The target is an N-acetyltransferase from Alcaligenaceae.

Target sequence: MLFTDDSVIGPWVCERVGGIWPQGRGKAIGRIRDGRIVGGILYEDFNGANVMCHIAGDGPHWLNKEFLWAIFHYPFEYLKATRMTAPVASVNGPCRKFVEHLGFVEECAMKDAHPQGDIIIYRMLATDCRWLELKNGKR

Starting minibinder sequence: SNEEVSRQLIESLFAIIPIEQFAPDDPEKMAIAREAKVQQLRLSERFDRDGRLSEADKEELRRILALLQRVAEEARREAEARRRQ

This is the structural model for those sequences.
């Protein structure tokens, strides 16, 4: 099931993406399965157009159609964001493949911005998002 | 239907988040968001456990969602007005 609790989800996501939890400055959606957190997304710094996001999952089957729909509907439908930005450590190959599979596109690299390399900046424009319909199995 | 309940539970989460985002210093709206989180979590746990909600719980979910959507829209409008000032 999905839930919101920034104090629980924030640290959980940050541990997995190598970030520091800024004590409740983000908003988060998480997914619980079998009594444990299996996935989470953290949204930060919405400025009226862009929102920053960090996403993490644990194990197989952490991402279902409902969670995927929620991840993109909140920023694009409720915040009315025109884009999402996902910073991903260059060394985090699995996360890079995952966000690219979702339709995020590499925009730039922040050289040496990570303790182990670069931060790759991925973007998702609202007009390019294919996850805004819950029931569309063909798409 | 169970699909409609699932959607309304998720939409309740969507409505809680912008209240906290846009009106964090509004004690009345924050109290509404806190109570709604408790009720949304209880209904979500019942739905997950039982595979359904009672008719009374469905009605409560509809009422909570309608309240949250109204308060979230108010919070957004007030924040937009402050940003323009």
């Amino acid at each position: 099931m999905l839930f919101t609790d920034d104090s629980v989800i924030g640290p959980w996501v940050c541990e997995r993406v190598g970030g520091i939890w800024p004590q409740g400055r983000g908003k988060a959606i998480g997914r619980i399965r079998d009594g444990r957190i299996v996935g989470g997304i953290l949204y930060e710094d919405f400025n009226g157009a862009n929102v920053m996001c960090h996403i993490a999952g644990d194990g197989p089957h952490w991402l279902n159609k409902e969670f995927l729909w929620a991840i993109f509907h909140y920023p694009f439908e409720y915040l009315k964001a025109t884009r999402m930005t996902a910073p991903v450590a260059s060394v985090n190959g699995p996360c890079r493949k995952f966000v690219e599979h979702l339709g995020f596109v590499e925009e730039c690299a922040m050289k040496d911005a990570h303790p182990q390399g670069d931060i790759i900046i991925y973007r998702m424009l609202a007009t390019d998002c294919r996850w805004l319909e819950l029931k569309n199995g063909k798409r | 239907s169970n699909e409609e309940v699932s959607r309304q539970l998720i939409e309740s989460l969507f409505a809680i988040i912008p209240i906290e985002q846009f009106a964090p210093d509004d004690p009345e709206k924050m109290a509404i968001a806190r109570e709604a989180k408790v009720q949304q979590l209880r209904l979500s746990e019942r739905f997950d456990r039982d595979g359904r909600l009672s008719e009374a719980d469905k009605e409560e979910l509809r009422r909570i969602l309608a309240l949250l959507q109204r308060v979230a829209e108010e919070a957004r409008r007030e924040a937009e007005a402050r940003r323009r000032q």

All structures and binding outcomes described here come from prediction, and none has been measured.

The mutant S6R/L13W/E20Q, made in helix 1 of the starting binder, has reduced predicted binding. Neither sequence can be placed on the target with confidence, so no contacts explain the difference. The starting design remains the incumbent, the best design so far and the parent of the next mutant.

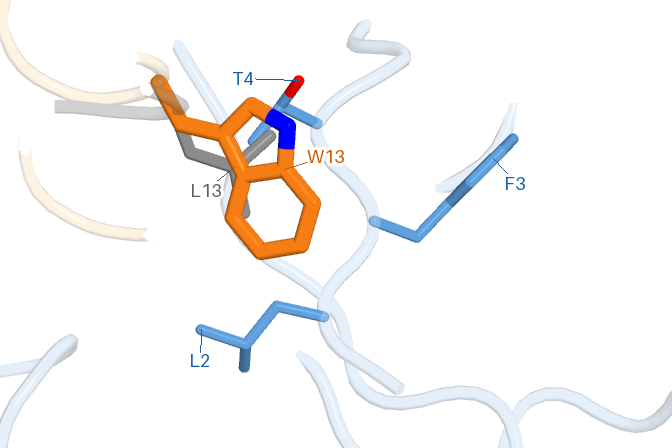
L13W near target L2, F3 and T4, with the old side chain in gray, the new one in orange and target residues in blue. In every panel, a dashed line is a polar contact in that particular model; the description keeps to bonds found in a majority of the models.

S6R/I10Y/E11Q, also in helix 1, is computed to be unfavorable. It enlarges two side chains and makes the helix more positive, but again there is no reliable pose in which to interpret these changes. The mutations are dropped.

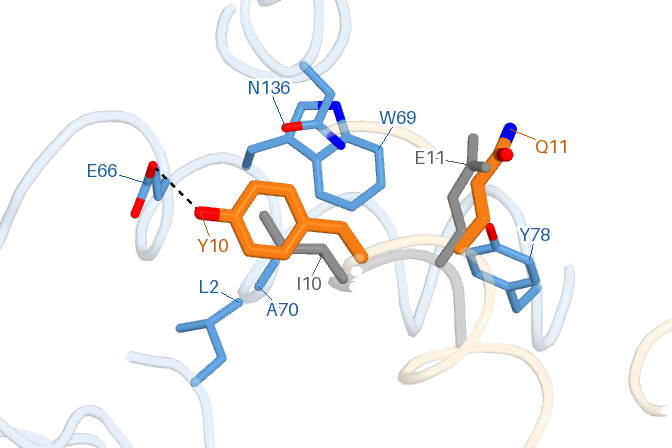
I10Y and E11Q with target L2, E66, W69, A70, Y78 and N136.

With F14P/E20V/K37M, predicted affinity decreases. Proline tends to disrupt a helix and may do so in helix 1, although the binding mode is still too uncertain to assign a cause. The starting design is kept.

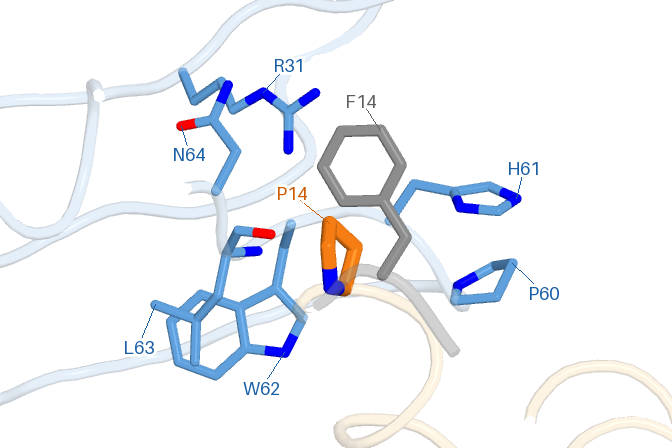
F14P with target R31 and P60 through N64, the old binder laid onto the new pose.

F14N/I17M/L41F greatly improves predicted binding, and a well-defined complex appears. In binder helix 1, N14 forms a hydrogen bond to the backbone of target A70 and lies against target Y74 and Y78, while M17 reaches target T4, K27, I29 and Y74. From helix 2, F41 rests on the target's M1 and F3.

Flexible methionine plausibly suits an uneven surface, and phenylalanine offers a broad face to the target's nonpolar N-terminal residues. The mutations arrive together, so none can take the credit alone. All three pass into the new incumbent.

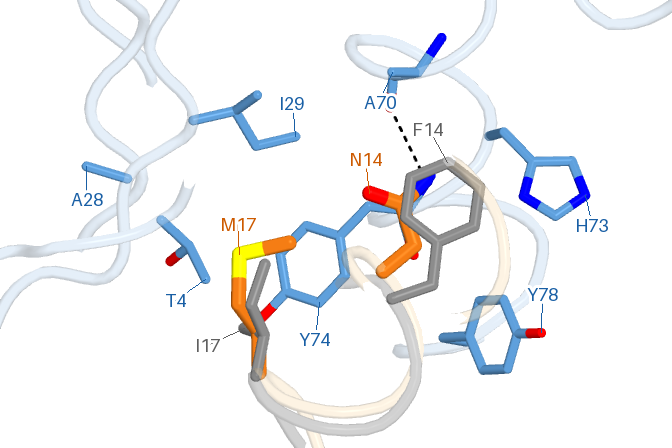
F14N and I17M among target T4, A28, I29, A70, H73, Y74 and Y78.

Predicted affinity falls sharply with E3N/E11D/F22I, and the pose becomes uncertain. In the incumbent, binder E3 has no persistent contact, E11 lies against target W69, and F22 meets target F46 and L79. Aspartate may be too short to cover the tryptophan, and isoleucine may replace the aromatic ring poorly. Their effects cannot be separated, and the mutant is discarded.

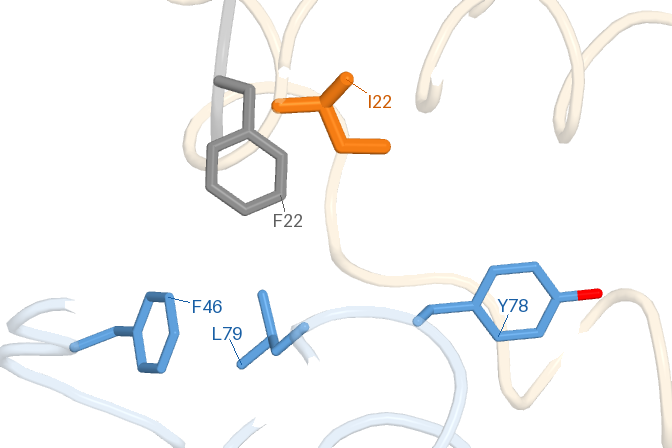
F22I beside target F46, Y78 and L79, the mutant laid onto the incumbent's pose.

E3H/M17N/R76Q is computed to be strongly unfavorable, with no dependable pose. It replaces binder M17, which spans target T4, K27, I29 and Y74, with a shorter, polar residue. Lost nonpolar packing is a likely cause, but the mutant also alters E3 and removes R76 of helix 3, which touches target K80. The incumbent stands.

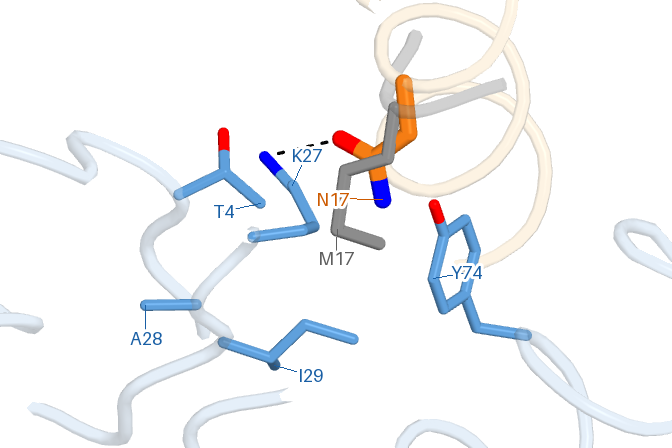
M17N with target T4, K27, A28, I29 and Y74.

The single mutation E45Q, in helix 2, leaves predicted binding essentially unchanged. Glutamine rests against target M1 just as glutamate does. The two are similar in length and shape, which suggests that this contact does not depend on the negative charge. The incumbent keeps E45.

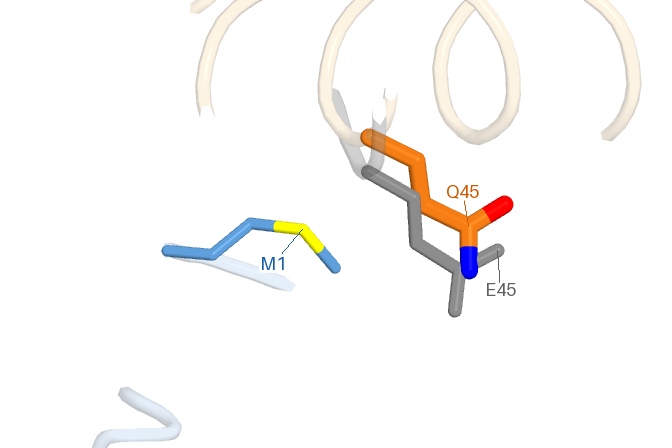
E45Q next to target M1.

N14D causes a large decrease in predicted affinity, and the complex is no longer placed reliably. Here one mutation is responsible. Aspartate has nearly the shape of asparagine, but it is charged and cannot donate a hydrogen bond to the backbone of target A70. The likely cost is that of confining a carboxylate against target Y74 and Y78, with acidic E77 nearby. N14 is retained.

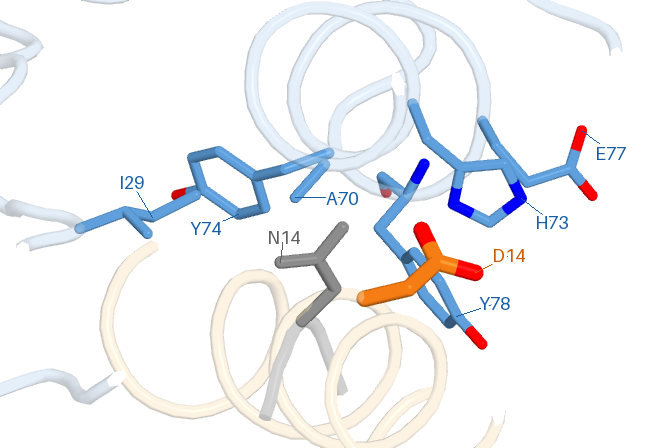
N14D with target I29, A70, H73, Y74, E77 and Y78, the mutant laid onto the incumbent's pose.

For F22I/F41W, predicted binding is greatly reduced. Binder W41 still contacts target M1 and F3, but I22 loses the packing that phenylalanine makes with target F46 and L79. New contacts from binder N14 to target H73 and from binder S44 to target M1 do not compensate.

Both mutants containing F22I have fared badly, which points to a need for the ring's reach, although the bulkier tryptophan may also contribute. Neither mutation is kept.

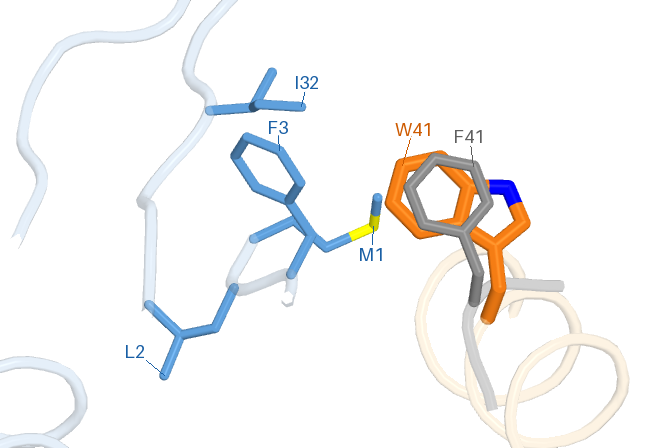
F41W with target M1, L2, F3 and I32.

Predicted affinity increases with I10V/I64A. Binder V10 touches the same target residues as I10, namely L2, E66, W69 and A70, and position 64 in helix 3 makes no lasting target contact in either form. The gains appear in helix 2, where Q40 forms a hydrogen bond to the backbone of target L2, F41 extends to target I32, and S44 meets target M1.

Trimming these side chains may let the helices settle differently against the target, but the contacts do not show which mutation matters. The double mutant becomes the incumbent.

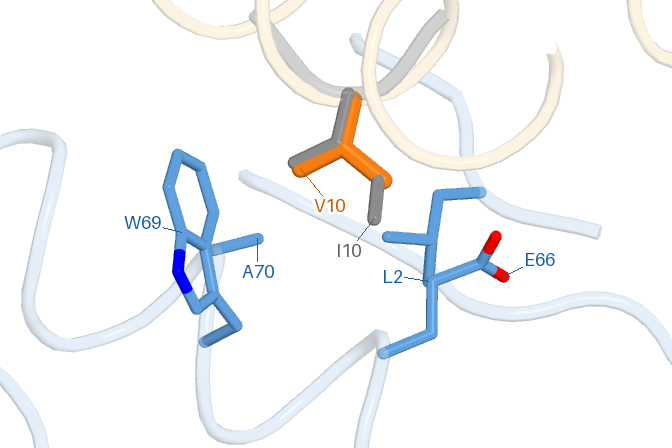
I10V with target L2, E66, W69 and A70.

N14Y/Q69T is computed to be highly unfavorable. Binder Y14 spreads over target W69, A70, H73, Y74 and Y78, but lacks asparagine's hydrogen bond to the A70 backbone. In helix 3, T69 loses the hydrogen bond that Q69 makes to target Y78. Binder V10, E11 and L13 also lose their contacts with target L2, W69 and I29, respectively.

The large ring may displace helix 1, or the shorter threonine may leave Y78 unsupported. Broader contact at one position does not ensure a better interface, and the incumbent is retained.

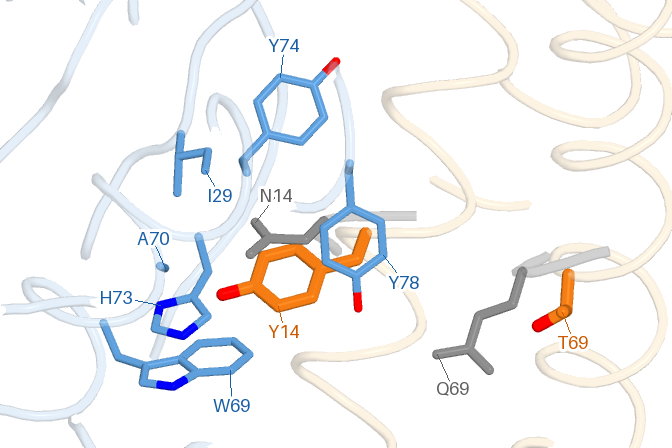
N14Y and Q69T with target I29, W69, A70, H73, Y74 and Y78.

Q40N/S44D/R76Q greatly reduces predicted binding and leaves the pose unresolved. In the incumbent, these binder residues engage the backbone of target L2, target M1 and target K80, respectively. Asparagine may fall short of the backbone, and aspartate puts a charge beside a nonpolar side chain. R76Q has now appeared in two poor mutants, though never alone. All three are dropped.

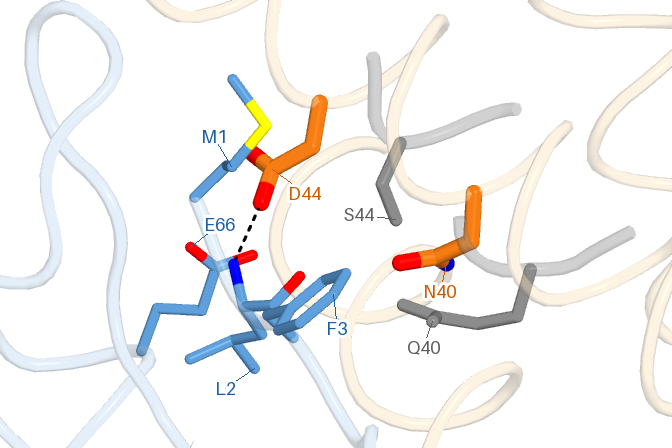
S44D and Q40N with target M1, L2, F3 and E66.

A steep decrease in predicted affinity follows Q21K/K37N/E45D, again without a reliable pose. Before mutation, binder Q21 touches target L79, K37 touches target T4, and E45 touches target M1. Removing K37 should ease its repulsion with target K27, but K21 introduces another positive charge in that neighborhood, and D45 has less reach toward M1. Either could be the penalty, and the incumbent stays.

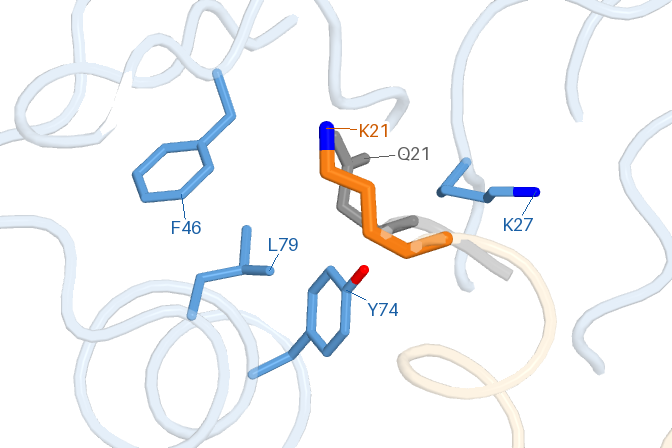
Q21K with target K27, F46, Y74 and L79.

With N14M/E20D, predicted binding is about the same. Binder M14 exchanges the hydrogen bond to target A70 for packing across W69, A70, H73, Y74 and Y78. Binder D20, like E20, forms a salt bridge with target K27 while sitting close to the like-charged target D6. Elsewhere, binder M17 gains target Y43, and Q40 loses its bond to the target L2 backbone.

The hydrogen bond at position 14 thus seems replaceable. Methionine touches the same residues as tyrosine did, but its flexibility may make it easier to accommodate. With no net gain, the mutant is not adopted.

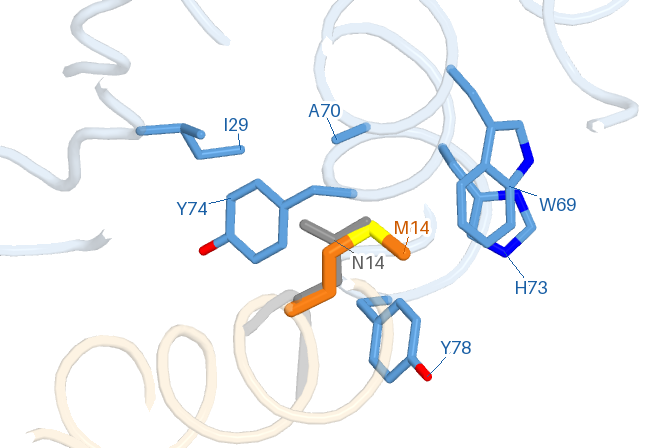
N14M with target I29, W69, A70, H73, Y74 and Y78.

P18F, in helix 1, is computed to be favorable. Proline contacts target Y74 and Y78, whereas phenylalanine lies against Y78 and L79 and forms a hydrogen bond to Y74 through its own backbone. Binder E11 also gains packing and a hydrogen bond with target H73, and its backbone bonds to target Y78. In exchange, binder V10 and L13 release target L2, and N14 loses its bond to target A70.

The ring probably suits this aromatic and aliphatic patch, and removing proline restores a backbone NH and may let the helix adjust. This single mutation is carried into the new incumbent.

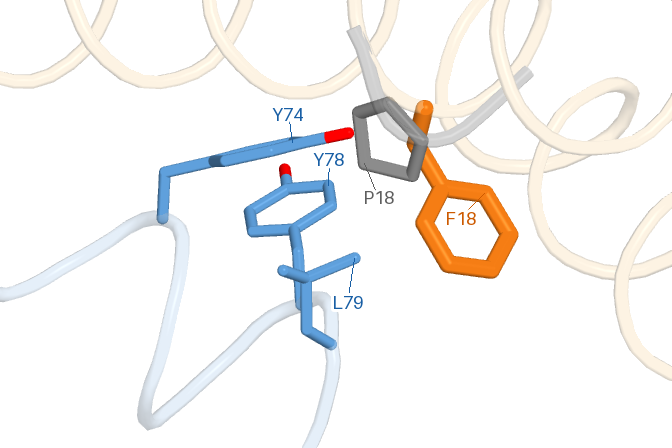
P18F with target Y74, Y78 and L79.

N14H/K37N/F41M produces no appreciable change in predicted affinity. Binder H14 restores the hydrogen bond to the target A70 backbone and adds packing with A70 and H73, while N37 bonds to the backbone of target T4, which lysine only touched. Against this, binder M41 keeps target F3 but gives up M1 and I32. Binder R7 and E11 also leave target W69, and E11 loses its bond to H73.

The gains and losses appear to cancel. The tolerance of K37N here suggests that it was not the main problem in Q21K/K37N/E45D, although the background differs. The incumbent is unchanged.

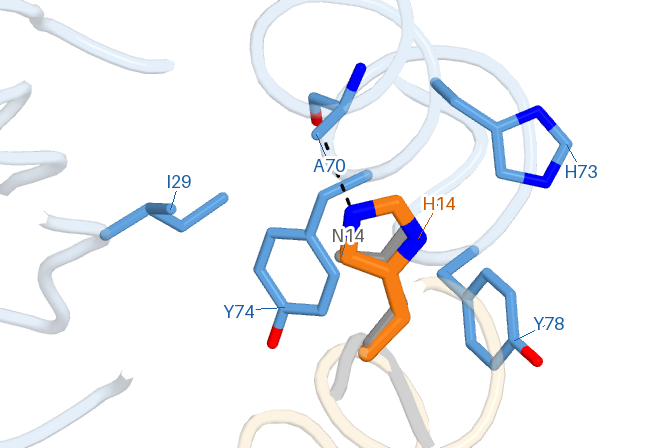
N14H with target I29, A70, H73, Y74 and Y78.

Predicted binding is much reduced by V10F/A15L/Q21D. Binder F10 keeps target W69 and A70 but trades E66 for H73. Binder L15 touches target Y78 as alanine does, and D21 preserves glutamine's contact with target K27 and hydrogen bond to Y74 while adding L79. Farther along the helix from position 10, binder I16 and E20 gain packing with target T4 and K27, but near its start S6 loses a hydrogen bond to target E66, and R7 and E11 lose W69.

This pattern suggests that the bulky F10 pries the start of helix 1 away, although the other mutations may share the blame. The mutant is discarded.

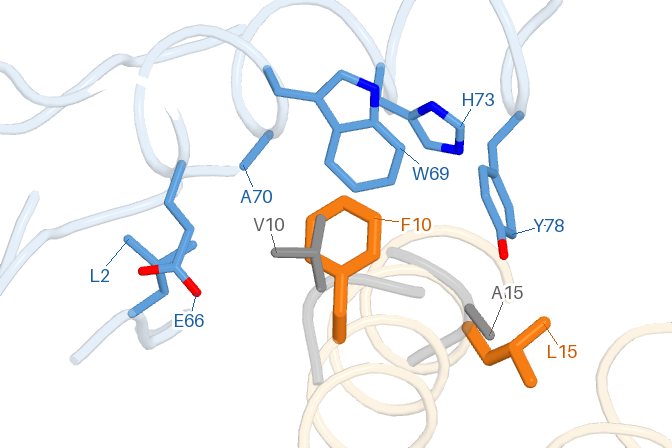
V10F and A15L with target L2, E66, W69, A70, H73 and Y78.

The best design overall is therefore the incumbent produced by P18F. It carries I10V/F14N/I17M/P18F/L41F/I64A and has a confidently modelled interface, with predicted binding greatly improved over the start.

Final sequence: SNEEVSRQLVESLNAIMFIEQFAPDDPEKMAIAREAKVQQFRLSERFDRDGRLSEADKEELRRALALLQRVAEEARREAEARRRQ

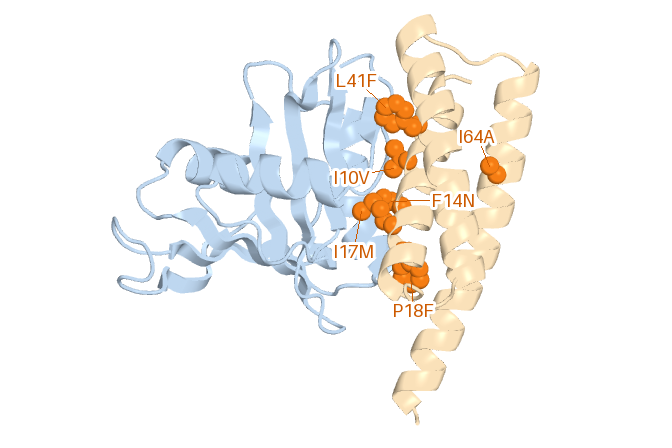
The final complex, with the target in pale blue, the binder in pale orange and side chains that differ from the start as orange spheres.

The predictions favor a binder that lays helix 1 along target W69, A70, H73, Y74, Y78 and L79. They favor a small nonpolar residue at binder position 10, a long, flexible one at 17 reaching target I29 and Y74, and phenylalanine at 18 and 22 to cover target Y78, L79 and F46. Position 14 appears to accept an uncharged side chain of moderate size, such as asparagine, methionine or histidine.

Polar contacts complete the modelled interface: binder S6 with target E66, E11 with target H73 and Y78, an acid at 20 with target K27, Q21 with target Y74, and R76 with the target Y78 backbone. On helix 2, F41 covers target M1, F3 and I32, and either glutamate or glutamine serves at 45.

The clearest change to avoid is aspartate at binder position 14. With less certainty, because they were tested only in combinations, the predictions also disfavor aromatic bulk at 10, phenylalanine, tyrosine or proline at 14, a short polar residue at 17, lysine at 21, isoleucine at 22 and the loss of R76.